The target was steroid delta-isomerase from Pseudomonadota: MLRPEGVVPGSTDDSSASSETTFPVHKQLEAYNARDIEAFMQWWAEDCEYYAFPSTLLAKGAAEVRARHVSRFDEPNLFGRLIARSVVDNVVVDHEVVTRTFAEGEGEVDVLAIYEVQHGKIVKAWFKMGTPRLTCEGD

The starting antibody Fv, numbered sequentially along each chain, was: VH: QVQLVQSGAEVKKPGASVKVSCKAFGYTRILSLIHWVRQAPGQGLEWVGWIDIFENEANYAQKFQGRVTMTRDTSISTAYMELSRLRSDDTAVYYCARQDLDGDRIDIWGQGTMVTVSS VL: DIQMTQSPSSVSASVGDRVTIACRASESIDKYLNWYQQRPGKAPQLLIYAASSLESGVPSRFSGSGSGTDFTLTINSLQPEDFATYYCQQNKNLPATFGGGTKLEIK

Computed backbone of the complex, before any changes:
Amino acid sequence: MLRPEGVVPGSTDDSSASSETTFPVHKQLEAYNARDIEAFMQWWAEDCEYYAFPSTLLAKGAAEVRARHVSRFDEPNLFGRLIARSVVDNVVVDHEVVTRTFAEGEGEVDVLAIYEVQHGKIVKAWFKMGTPRLTCEGD
Amino acid sequence: QVQLVQSGAEVKKPGASVKVSCKAFGYTRILSLIHWVRQAPGQGLEWVGWIDIFENEANYAQKFQGRVTMTRDTSISTAYMELSRLRSDDTAVYYCARQDLDGDRIDIWGQGTMVTVSS
Amino acid sequence: DIQMTQSPSSVSASVGDRVTIACRASESIDKYLNWYQQRPGKAPQLLIYAASSLESGVPSRFSGSGSGTDFTLTINSLQPEDFATYYCQQNKNLPATFGGGTKLEIK
């Protein structure tokens, strides 16, 4: 019996596990960039944990994650530009360059954002922040 | 050689507020946490809260919620703790201490600021 | 809040002795425990972080061990300058709670 078409080994049709893992992360980034706190928060688990990488707990639970983002979402130029995304099992690692507004003017920061996803929601996140760059300092 | 230098001793009446400063010397990283810890005379250490210097986000121990505000001014490398509606049991030495955001060491401590609350 | 119970509250020992101070957390803090030395009238100084990591410049006679809920600070060959109060502190969850302290008196 002939094979009906060349199945390409290693070709990646949409994997349900991979899509289920990346979908909450991608949707929360879209909401972040729209500065829509209600849309953003629907992708976080009620008992989530929010870390500075590797281990410093900055927020525990959805209420505290919300509180950290309310004033940040008032920044008019807030934007996370996705540079690269990697997925291993239920973990997503995003490299982003995030535009931030400081008292001194606009700046950027490279971020590695590491997300653990379960049941369509972010249950843990770790953020490694690079050294911020302040464009208003004349460099 | 990183140092934290705190403002001088304060004497306050009950009901007043106090604002303690903590200035960093030899320190250039804004990715850090500044802890505030107090010690009543003859007593142990008590965590008051911290401020995330980069994000300007503070977390307070429940006991101080509503009476304490932690702020910072990155242009002069200074963190602040303001405690309001003072009462006699707020009499203590108040310390600031630094932790790198990506570390787990609270390694640099200020010299302490004595706050005395008396009628 | 994670409660930190430190024992003993005070101890007297001679120069050259081995002293052990215990610290217990009310729930698991993994290895996120720090030890501080505080001399009279001075700010605390970090001795040990992450339960067992010795801070730079701290003499090797100090060591820490434990994980989960039970931790110890050990001072081998006690020296006169080790007269101080010692505090443990958990650094896993907020609020970052301290033990009640152990006053070490040199005979």
């Amino acid at each position: 019996m002939l094979r009906p078409e060349g199945v390409v080994p290693g070709s990646t049709d949409d994997s349900s596990a991979s899509s289920e893992t990346t979908f909450p992360v991608h949707k929360q980034l879209e909401a972040y960039n729209a500065r829509d706190i209600e849309a953003f928060m629907q992708w976080w688990a009620e008992d989530c944990e929010y870390y500075a990488f590797p281990s410093t707990l900055l927020a525990k639970g959805a209420a505290e994650v919300r509180a950290r983002h309310v004033s940040r979402f008032d920044e008019p130029n807030l934007f996370g530009r996705l540079i690269a995304r990697s997925v291993v099992d239920n973990v997503v690692v995003d490299h982003e360059v995030v535009t931030r507004t400081f008292a001194e003017g606009e700046g950027e920061v490279d971020v590695l954002a590491i997300y653990e996803v379960q049941h369509g929601k972010i249950v843990k996140a770790w953020f490694k922040m690079g050294t911020p760059r302040l464009t208003c300092e004349g460099d | 050689q990183v140092q934290l230098v705190q403002s001088g001793a304060e004497v306050k009446k009950p009901g007043a507020s106090v604002k303690v400063s903590c200035k960093a010397f030899g320190y250039t990283r804004i990715l850090s946490l500044i802890h505030w810890v107090r010690q009543a005379p003859g007593q142990g250490l008590e965590w008051v809260g911290w401020i995330d210097i980069f994000e300007n986000e503070a977390n307070y121990a429940q006991k101080f919620q509503g009476r304490v505000t932690m702020t910072r001014d990155t242009s002069i490398s200074t963190a602040y703790m303001e405690l309001s509606r003072l009462r006699s049991d707020d009499t203590a030495v108040y310390y600031c201490a630094r932790q790198d955001l990506d570390g787990d060491r609270i390694d640099i401590w200020g010299q302490g600021t004595m706050v005395t609350v008396s009628s | 809040d994670i409660q930190m119970t430190q024992s003993p509250s005070s101890v007297s020992a001679s120069v050259g002795d081995r002293v052990t101070i215990a610290c217990r957390a009310s729930e698991s803090i993994d290895k996120y425990l720090n030890w501080y030395q505080q001399r009279p009238g001075k700010a605390p100084q970090l001795l040990i972080y992450a339960a067992s990591s010795l801070e730079s410049g701290v003499p090797s006679r100090f060591s820490g061990s434990g994980s989960g809920t039970d931790f110890t600070l050990t001072i081998n060959s006690l020296q006169p300058e080790d007269f101080a109060t010692y505090y443990c502190q958990q650094n896993k969850n907020l609020p970052a709670t301290f033990g009640g302290g152990t006053k070490l008196e040199i005979k």

Every structure and binding outcome reported here came from computation rather than measurement.

## Candidate 1: light-chain N93W

With light-chain N93W engineered in, the antibody was predicted to be an essentially unchanged partner for the target. The CDR-L3 asparagine had only grazed target L57 and K60, whereas tryptophan packed against both and reached E49. Heavy-chain F54 also gained contact with target V109. The added packing brought no evident benefit, and the starting sequence remained the working design.

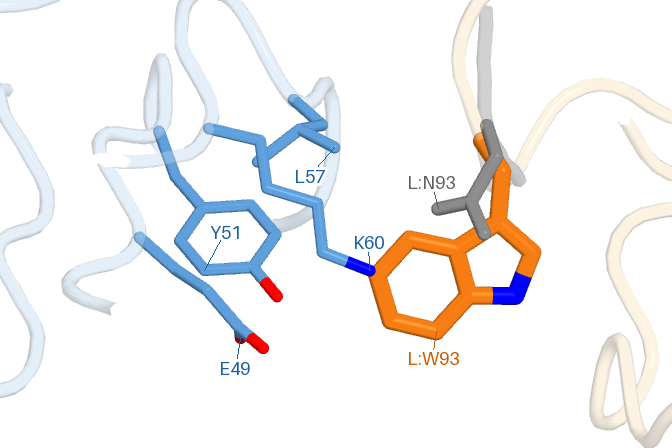
Light-chain N93W is shown with the old side chain in gray, the new one in orange, and target E49, Y51, L57 and K60 in blue. Here and below, any dashes link polar atoms that lie close in one sampled model; a bond that most other predictions lack is treated as absent in the text.

## Candidate 2: heavy-chain L101I/D102L

Heavy-chain L101I/D102L behaved in the predictions as a severely compromised binder. In CDR-H3, L101 had rested against target A52, and D102 had formed a salt bridge with target K128. The variant could not be placed reliably. Leucine cannot pair with lysine's charge, a plausible cause, although branching at position 101 may also have contributed.

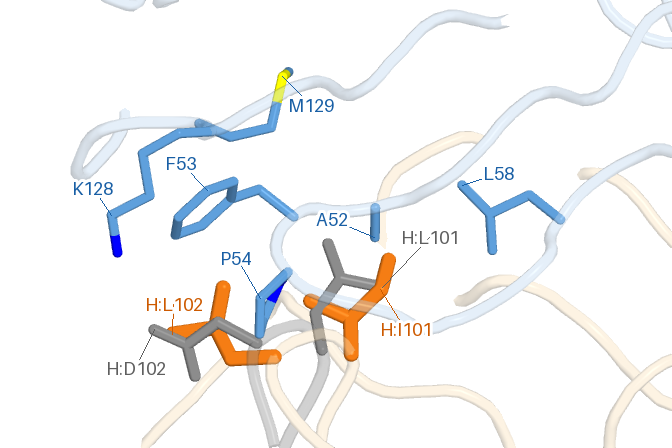
Heavy-chain L101I/D102L is shown near target A52, F53, K128 and M129.

## Candidate 3: heavy-chain L31I/G103A

When heavy-chain L31I/G103A was applied, predicted binding went down. Isoleucine in CDR-H1 kept leucine's contact with target M129 and added P132. In CDR-H3, the backbone hydrogen bond from G103 to target T56 gave way to a glancing contact. That bond may depend on glycine's small size or flexibility, but neither mutation was tested alone.

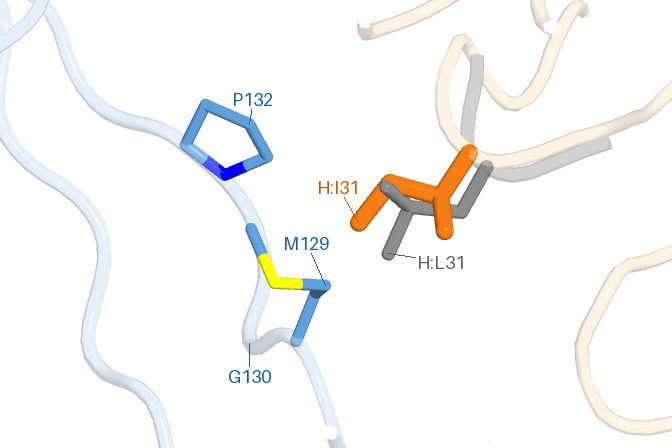
Heavy-chain L31I is shown beside target M129, G130 and P132.

## Candidate 4: heavy-chain N59T

The computed binding outlook for heavy-chain N59T was strongly negative. This CDR-H2 asparagine had only brushed target L58, yet the similarly sized, branched threonine left no dependable model of the complex. So light a contact did not explain the loss.

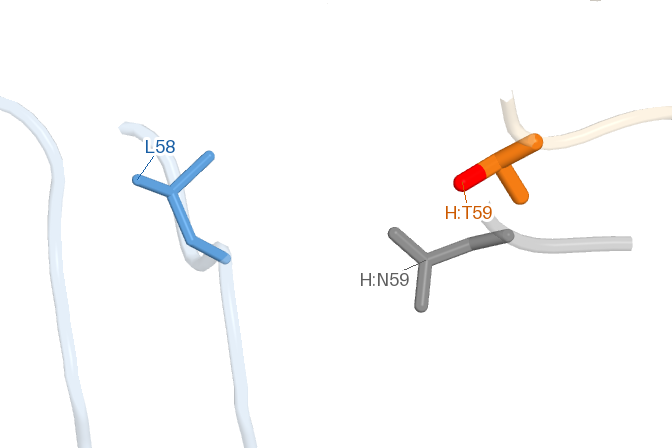
Heavy-chain N59T is shown next to target L58.

## Candidate 5: heavy-chain N59Y

Against heavy-chain N59Y, the working design was predicted to be much the better binder. An aromatic ring in place of the small amide near target L58 gave no reliable binding arrangement. Since threonine had also fared poorly, asparagine may have supported the local structure in a way that target contacts did not reveal.

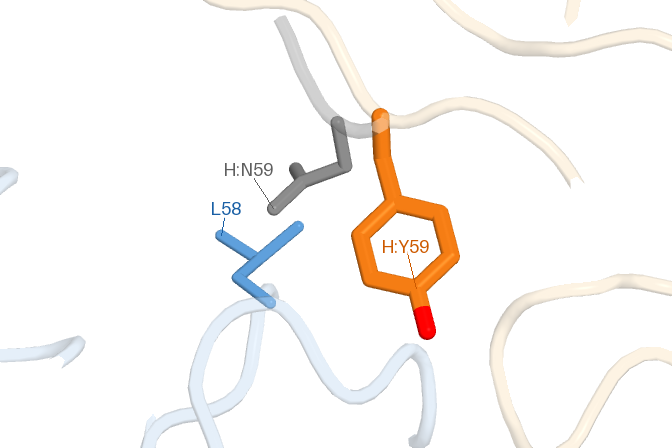
Heavy-chain N59Y is shown with target L58.

## Candidate 6: heavy-chain I30H/E55Q

With heavy-chain I30H/E55Q built in, the antibody was expected to be a far looser partner. I30 in CDR-H1 had lain against target P132, while E55 in CDR-H2 had formed salt bridges with target R72 and R100. The new contacts were uncertain. Glutamine keeps glutamate's length but lacks the charge that suits these arginines, and histidine is more polar than isoleucine, so either could have been responsible.

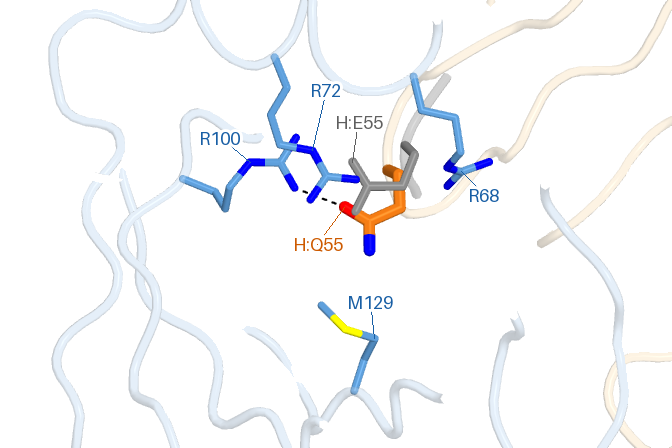
Heavy-chain E55Q is shown among target R68, R72, R100 and M129.

## Candidate 7: heavy-chain W50P/D52S

Heavy-chain W50P/D52S was modelled as a greatly impaired binder, with no trustworthy placement on the target. In CDR-H2, W50 had packed against target T56, and D52 had made a salt bridge with target R68. The mutations removed both the aromatic surface and the charge, and proline may also have distorted the backbone.

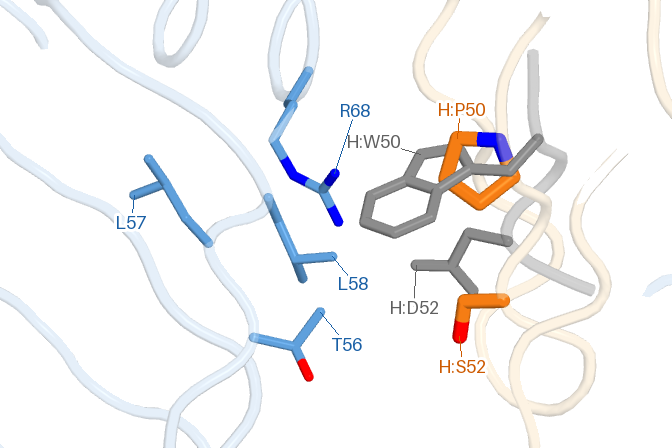
Heavy-chain W50P/D52S is shown with target T56, L57, L58 and R68.

## Candidate 8: heavy-chain L31Y/light-chain N93R

On applying heavy-chain L31Y/light-chain N93R, computed binding fell. The tyrosine retained contact with target M129, reached P132 and hydrogen-bonded to the G130 backbone. Heavy-chain L33 gained contact with target L58, while heavy-chain F54 lost target P132. The light-chain arginine placed a positive charge close to target K60. Repulsion there, or the disturbed F54 packing, may have outweighed the new contacts.

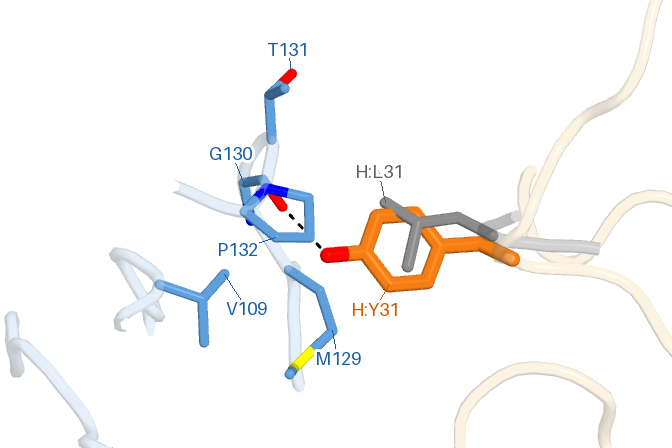
Heavy-chain L31Y is shown beside target M129, G130, T131 and P132.

## Candidate 9: heavy-chain L31R/E55D

For heavy-chain L31R/E55D, the predicted outlook was very unfavorable, and the bound geometry was unresolved. Aspartate kept the negative charge but may have been too short to bridge target R72 and R100. Arginine also put a charge where leucine had met the nonpolar target M129, and these effects could not be separated.

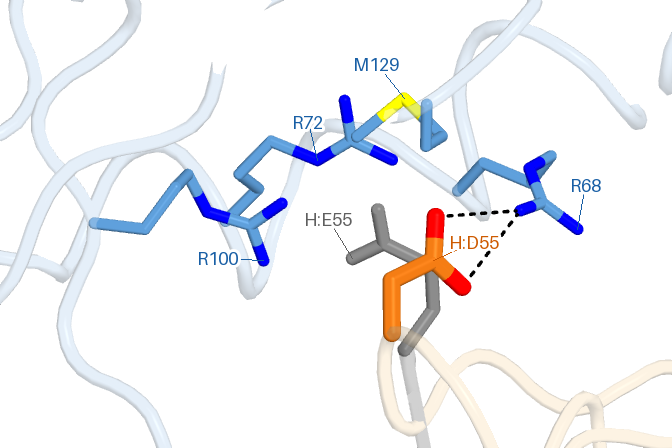
Heavy-chain E55D is shown near target R68, R72, R100 and M129.

## Candidate 10: heavy-chain F54I

Heavy-chain F54I left the working design as the far stronger predicted binder. The CDR-H2 phenylalanine had nestled against target F102, M129 and P132, whereas the isoleucine variant yielded no credible complex. Hydrophobicity alone thus appeared insufficient, suggesting that this patch favored the reach and flat face of the ring.

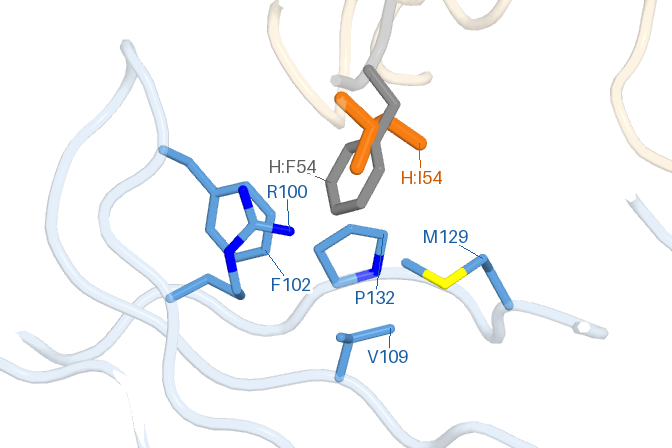
Heavy-chain F54I is shown among target F102, V109, M129 and P132.

## Candidate 11: heavy-chain W50Y/N59D

Engineering in heavy-chain W50Y/N59D gave a much looser predicted partner, whose contacts could not be assigned. Tyrosine offered a smaller ring than the tryptophan that had covered target T56, and aspartate added a charge near target L58. Other replacements of N59 had been very damaging alone, so this result did not establish whether position 50 tolerated tyrosine.

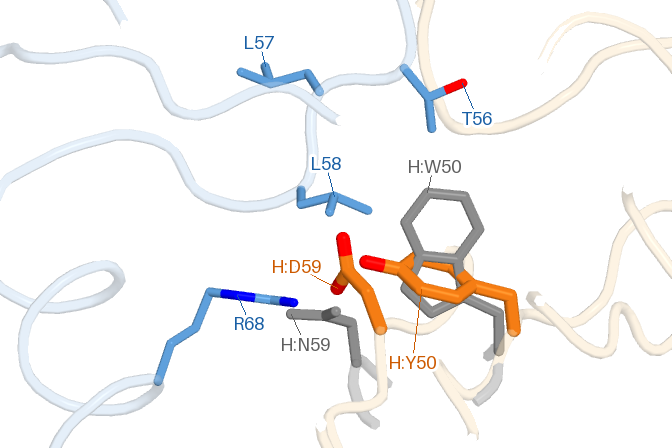
Heavy-chain W50Y/N59D is shown with target T56, L57, L58 and R68.

## Candidate 12: light-chain N93D

Light-chain N93D behaved in the predictions as an improved binder. Where asparagine had merely skimmed target L57 and K60, aspartate packed against K60 and formed a salt bridge with it. Charge complementarity was the likely reason, consistent with the lack of gain from uncharged tryptophan and the decline of the arginine-containing variant. The mutation was carried into the working design.

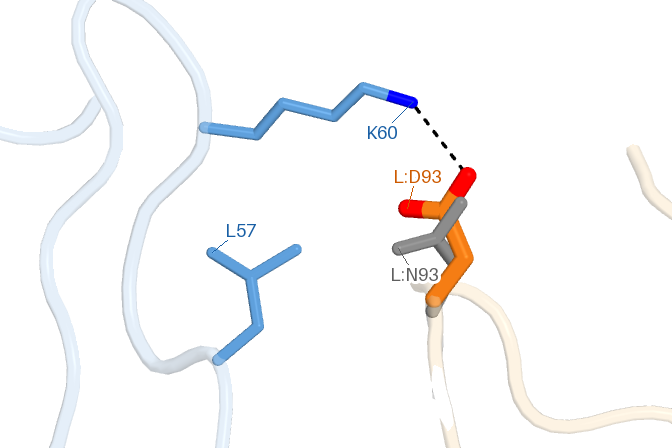
Light-chain N93D is shown beside target L57 and K60.

## Candidate 13: heavy-chain R29F/light-chain A96Y

With heavy-chain R29F/light-chain A96Y added, the working design was outperformed in predicted binding. Neither residue at CDR-H1 position 29 made steady contact with the target. In CDR-L3, alanine had likewise made none, and tyrosine only just reached target T56.

Nearby in CDR-H1, I30 gained target F102, and L31 gained target G130 and T131 while losing P132. The benefit may therefore have come indirectly, through repositioning of that loop, although neither mutation could be credited alone. Both were carried forward.

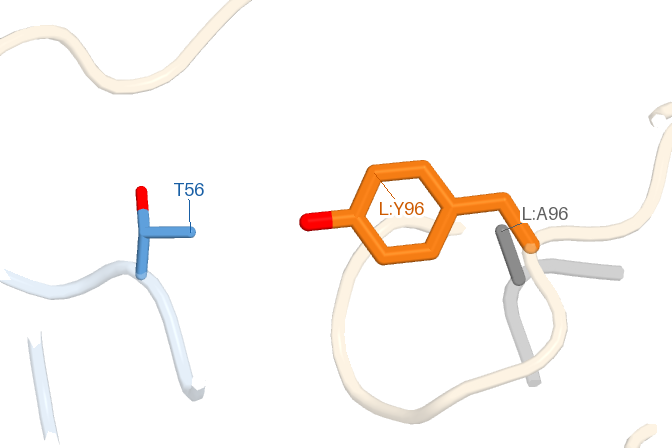
Light-chain A96Y is shown next to target T56.

## Candidate 14: heavy-chain W50S

The modelled outlook for heavy-chain W50S was sharply negative. In the working design, tryptophan lay across target T56 and L58, but with serine no convincing complex emerged. The small polar side chain probably could not fill the space left by the indole ring.

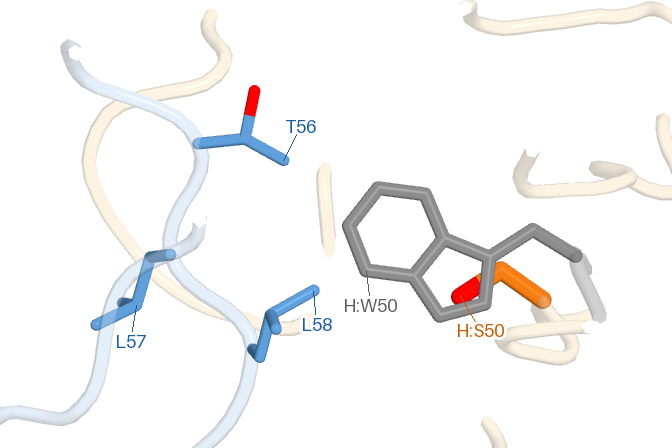
Heavy-chain W50S is shown near target T56, L57 and L58.

## Candidate 15: heavy-chain D52R/D102Y

Compared with heavy-chain D52R/D102Y, the working design was expected to bind far better. The mutations removed the acidic partners of target R68 and K128, and the variant's placement was uncertain. Arginine at position 52 could have repelled R68, while tyrosine could not replace the salt bridge to K128. Earlier pairs that removed either aspartate had also fared very poorly.

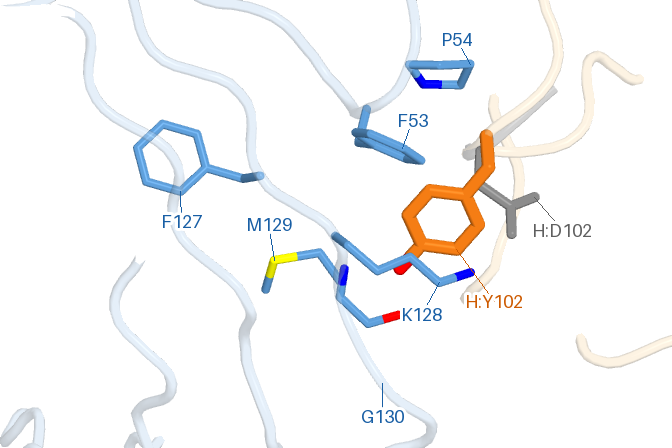
Heavy-chain D102Y is shown laid onto the earlier design's pose, near target F53, P54, K128 and M129.

## Candidate 16: heavy-chain I30M

With heavy-chain I30M introduced, the antibody was predicted to be about as tight a partner as before. Methionine kept isoleucine's contact with target F102 but not P132, and heavy-chain L31 lost target T131. This site appeared to tolerate another nonpolar shape, but the mutation was not retained.

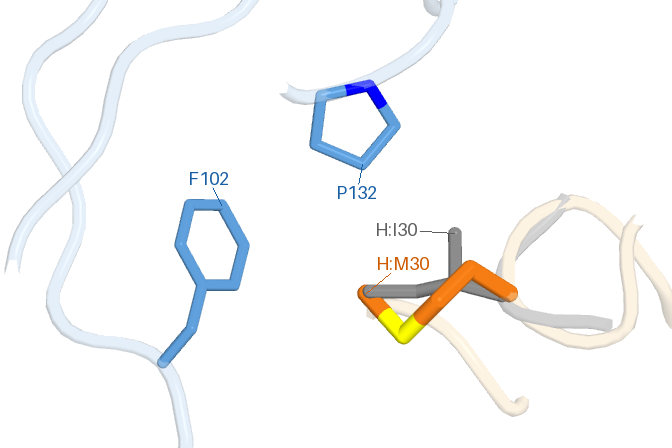
Heavy-chain I30M is shown with target F102 and P132.

## Candidate 17: heavy-chain Q99M

Heavy-chain Q99M was computed to be a much weaker binder. The CDR-H3 glutamine had hydrogen-bonded to target T56, whereas methionine only packed against it. Heavy-chain L101 also lost contact with target A52 and M129, suggesting that the amide both satisfied a polar partner and helped position the loop.

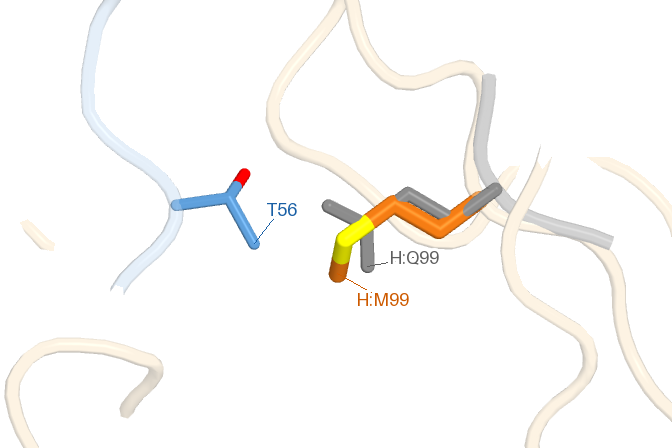
Heavy-chain Q99M is shown beside target T56.

## Final design and target preferences

The best design combined light-chain N93D/A96Y with heavy-chain R29F. It was predicted to bind far better than the start, with a confidently modelled interface.

Its sequence was: VH: QVQLVQSGAEVKKPGASVKVSCKAFGYTFILSLIHWVRQAPGQGLEWVGWIDIFENEANYAQKFQGRVTMTRDTSISTAYMELSRLRSDDTAVYYCARQDLDGDRIDIWGQGTMVTVSS VL: DIQMTQSPSSVSASVGDRVTIACRASESIDKYLNWYQQRPGKAPQLLIYAASSLESGVPSRFSGSGSGTDFTLTINSLQPEDFATYYCQQNKDLPYTFGGGTKLEIK

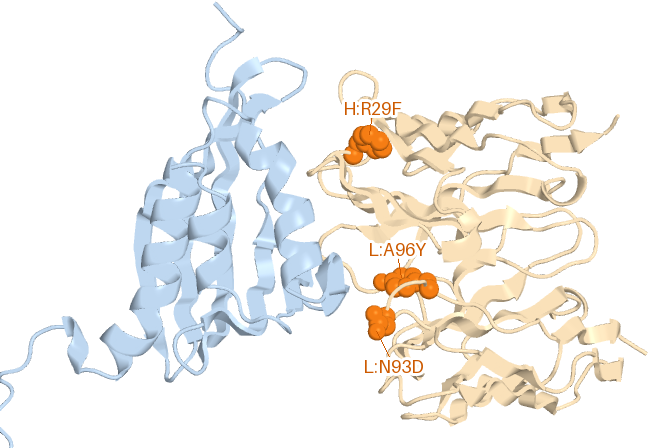
The final complex is shown with the target in pale blue, the antibody in pale orange and the side chains that differ from the start as orange spheres.

The predictions favored acidic side chains opposite the target's basic residues: heavy-chain D52 at R68, E55 at R72 and R100, D102 at K128, and light-chain D93 at K60. Only the last was tested through single mutations. They also favored large aromatic residues, with heavy-chain F54 on target F102, V109, M129 and P132, and heavy-chain W50 on target T56 and L58. Heavy-chain Q99 and the G103 backbone supplied hydrogen bonds to target T56. Nonpolar heavy-chain I30, L31 and L101 added surrounding packing, as did heavy-chain E57 on target R68 and light-chain Y32 on target S55.

The predictions argued against removing the rings at heavy-chain positions 50 and 54, replacing the Q99 amide with a nonpolar group, or changing heavy-chain N59 despite its slight contact. On the less direct evidence of paired mutations, they also disfavored neutralizing or shortening the salt-bridging acids, enlarging heavy-chain G103, and placing positive charge beside target K60 or R68.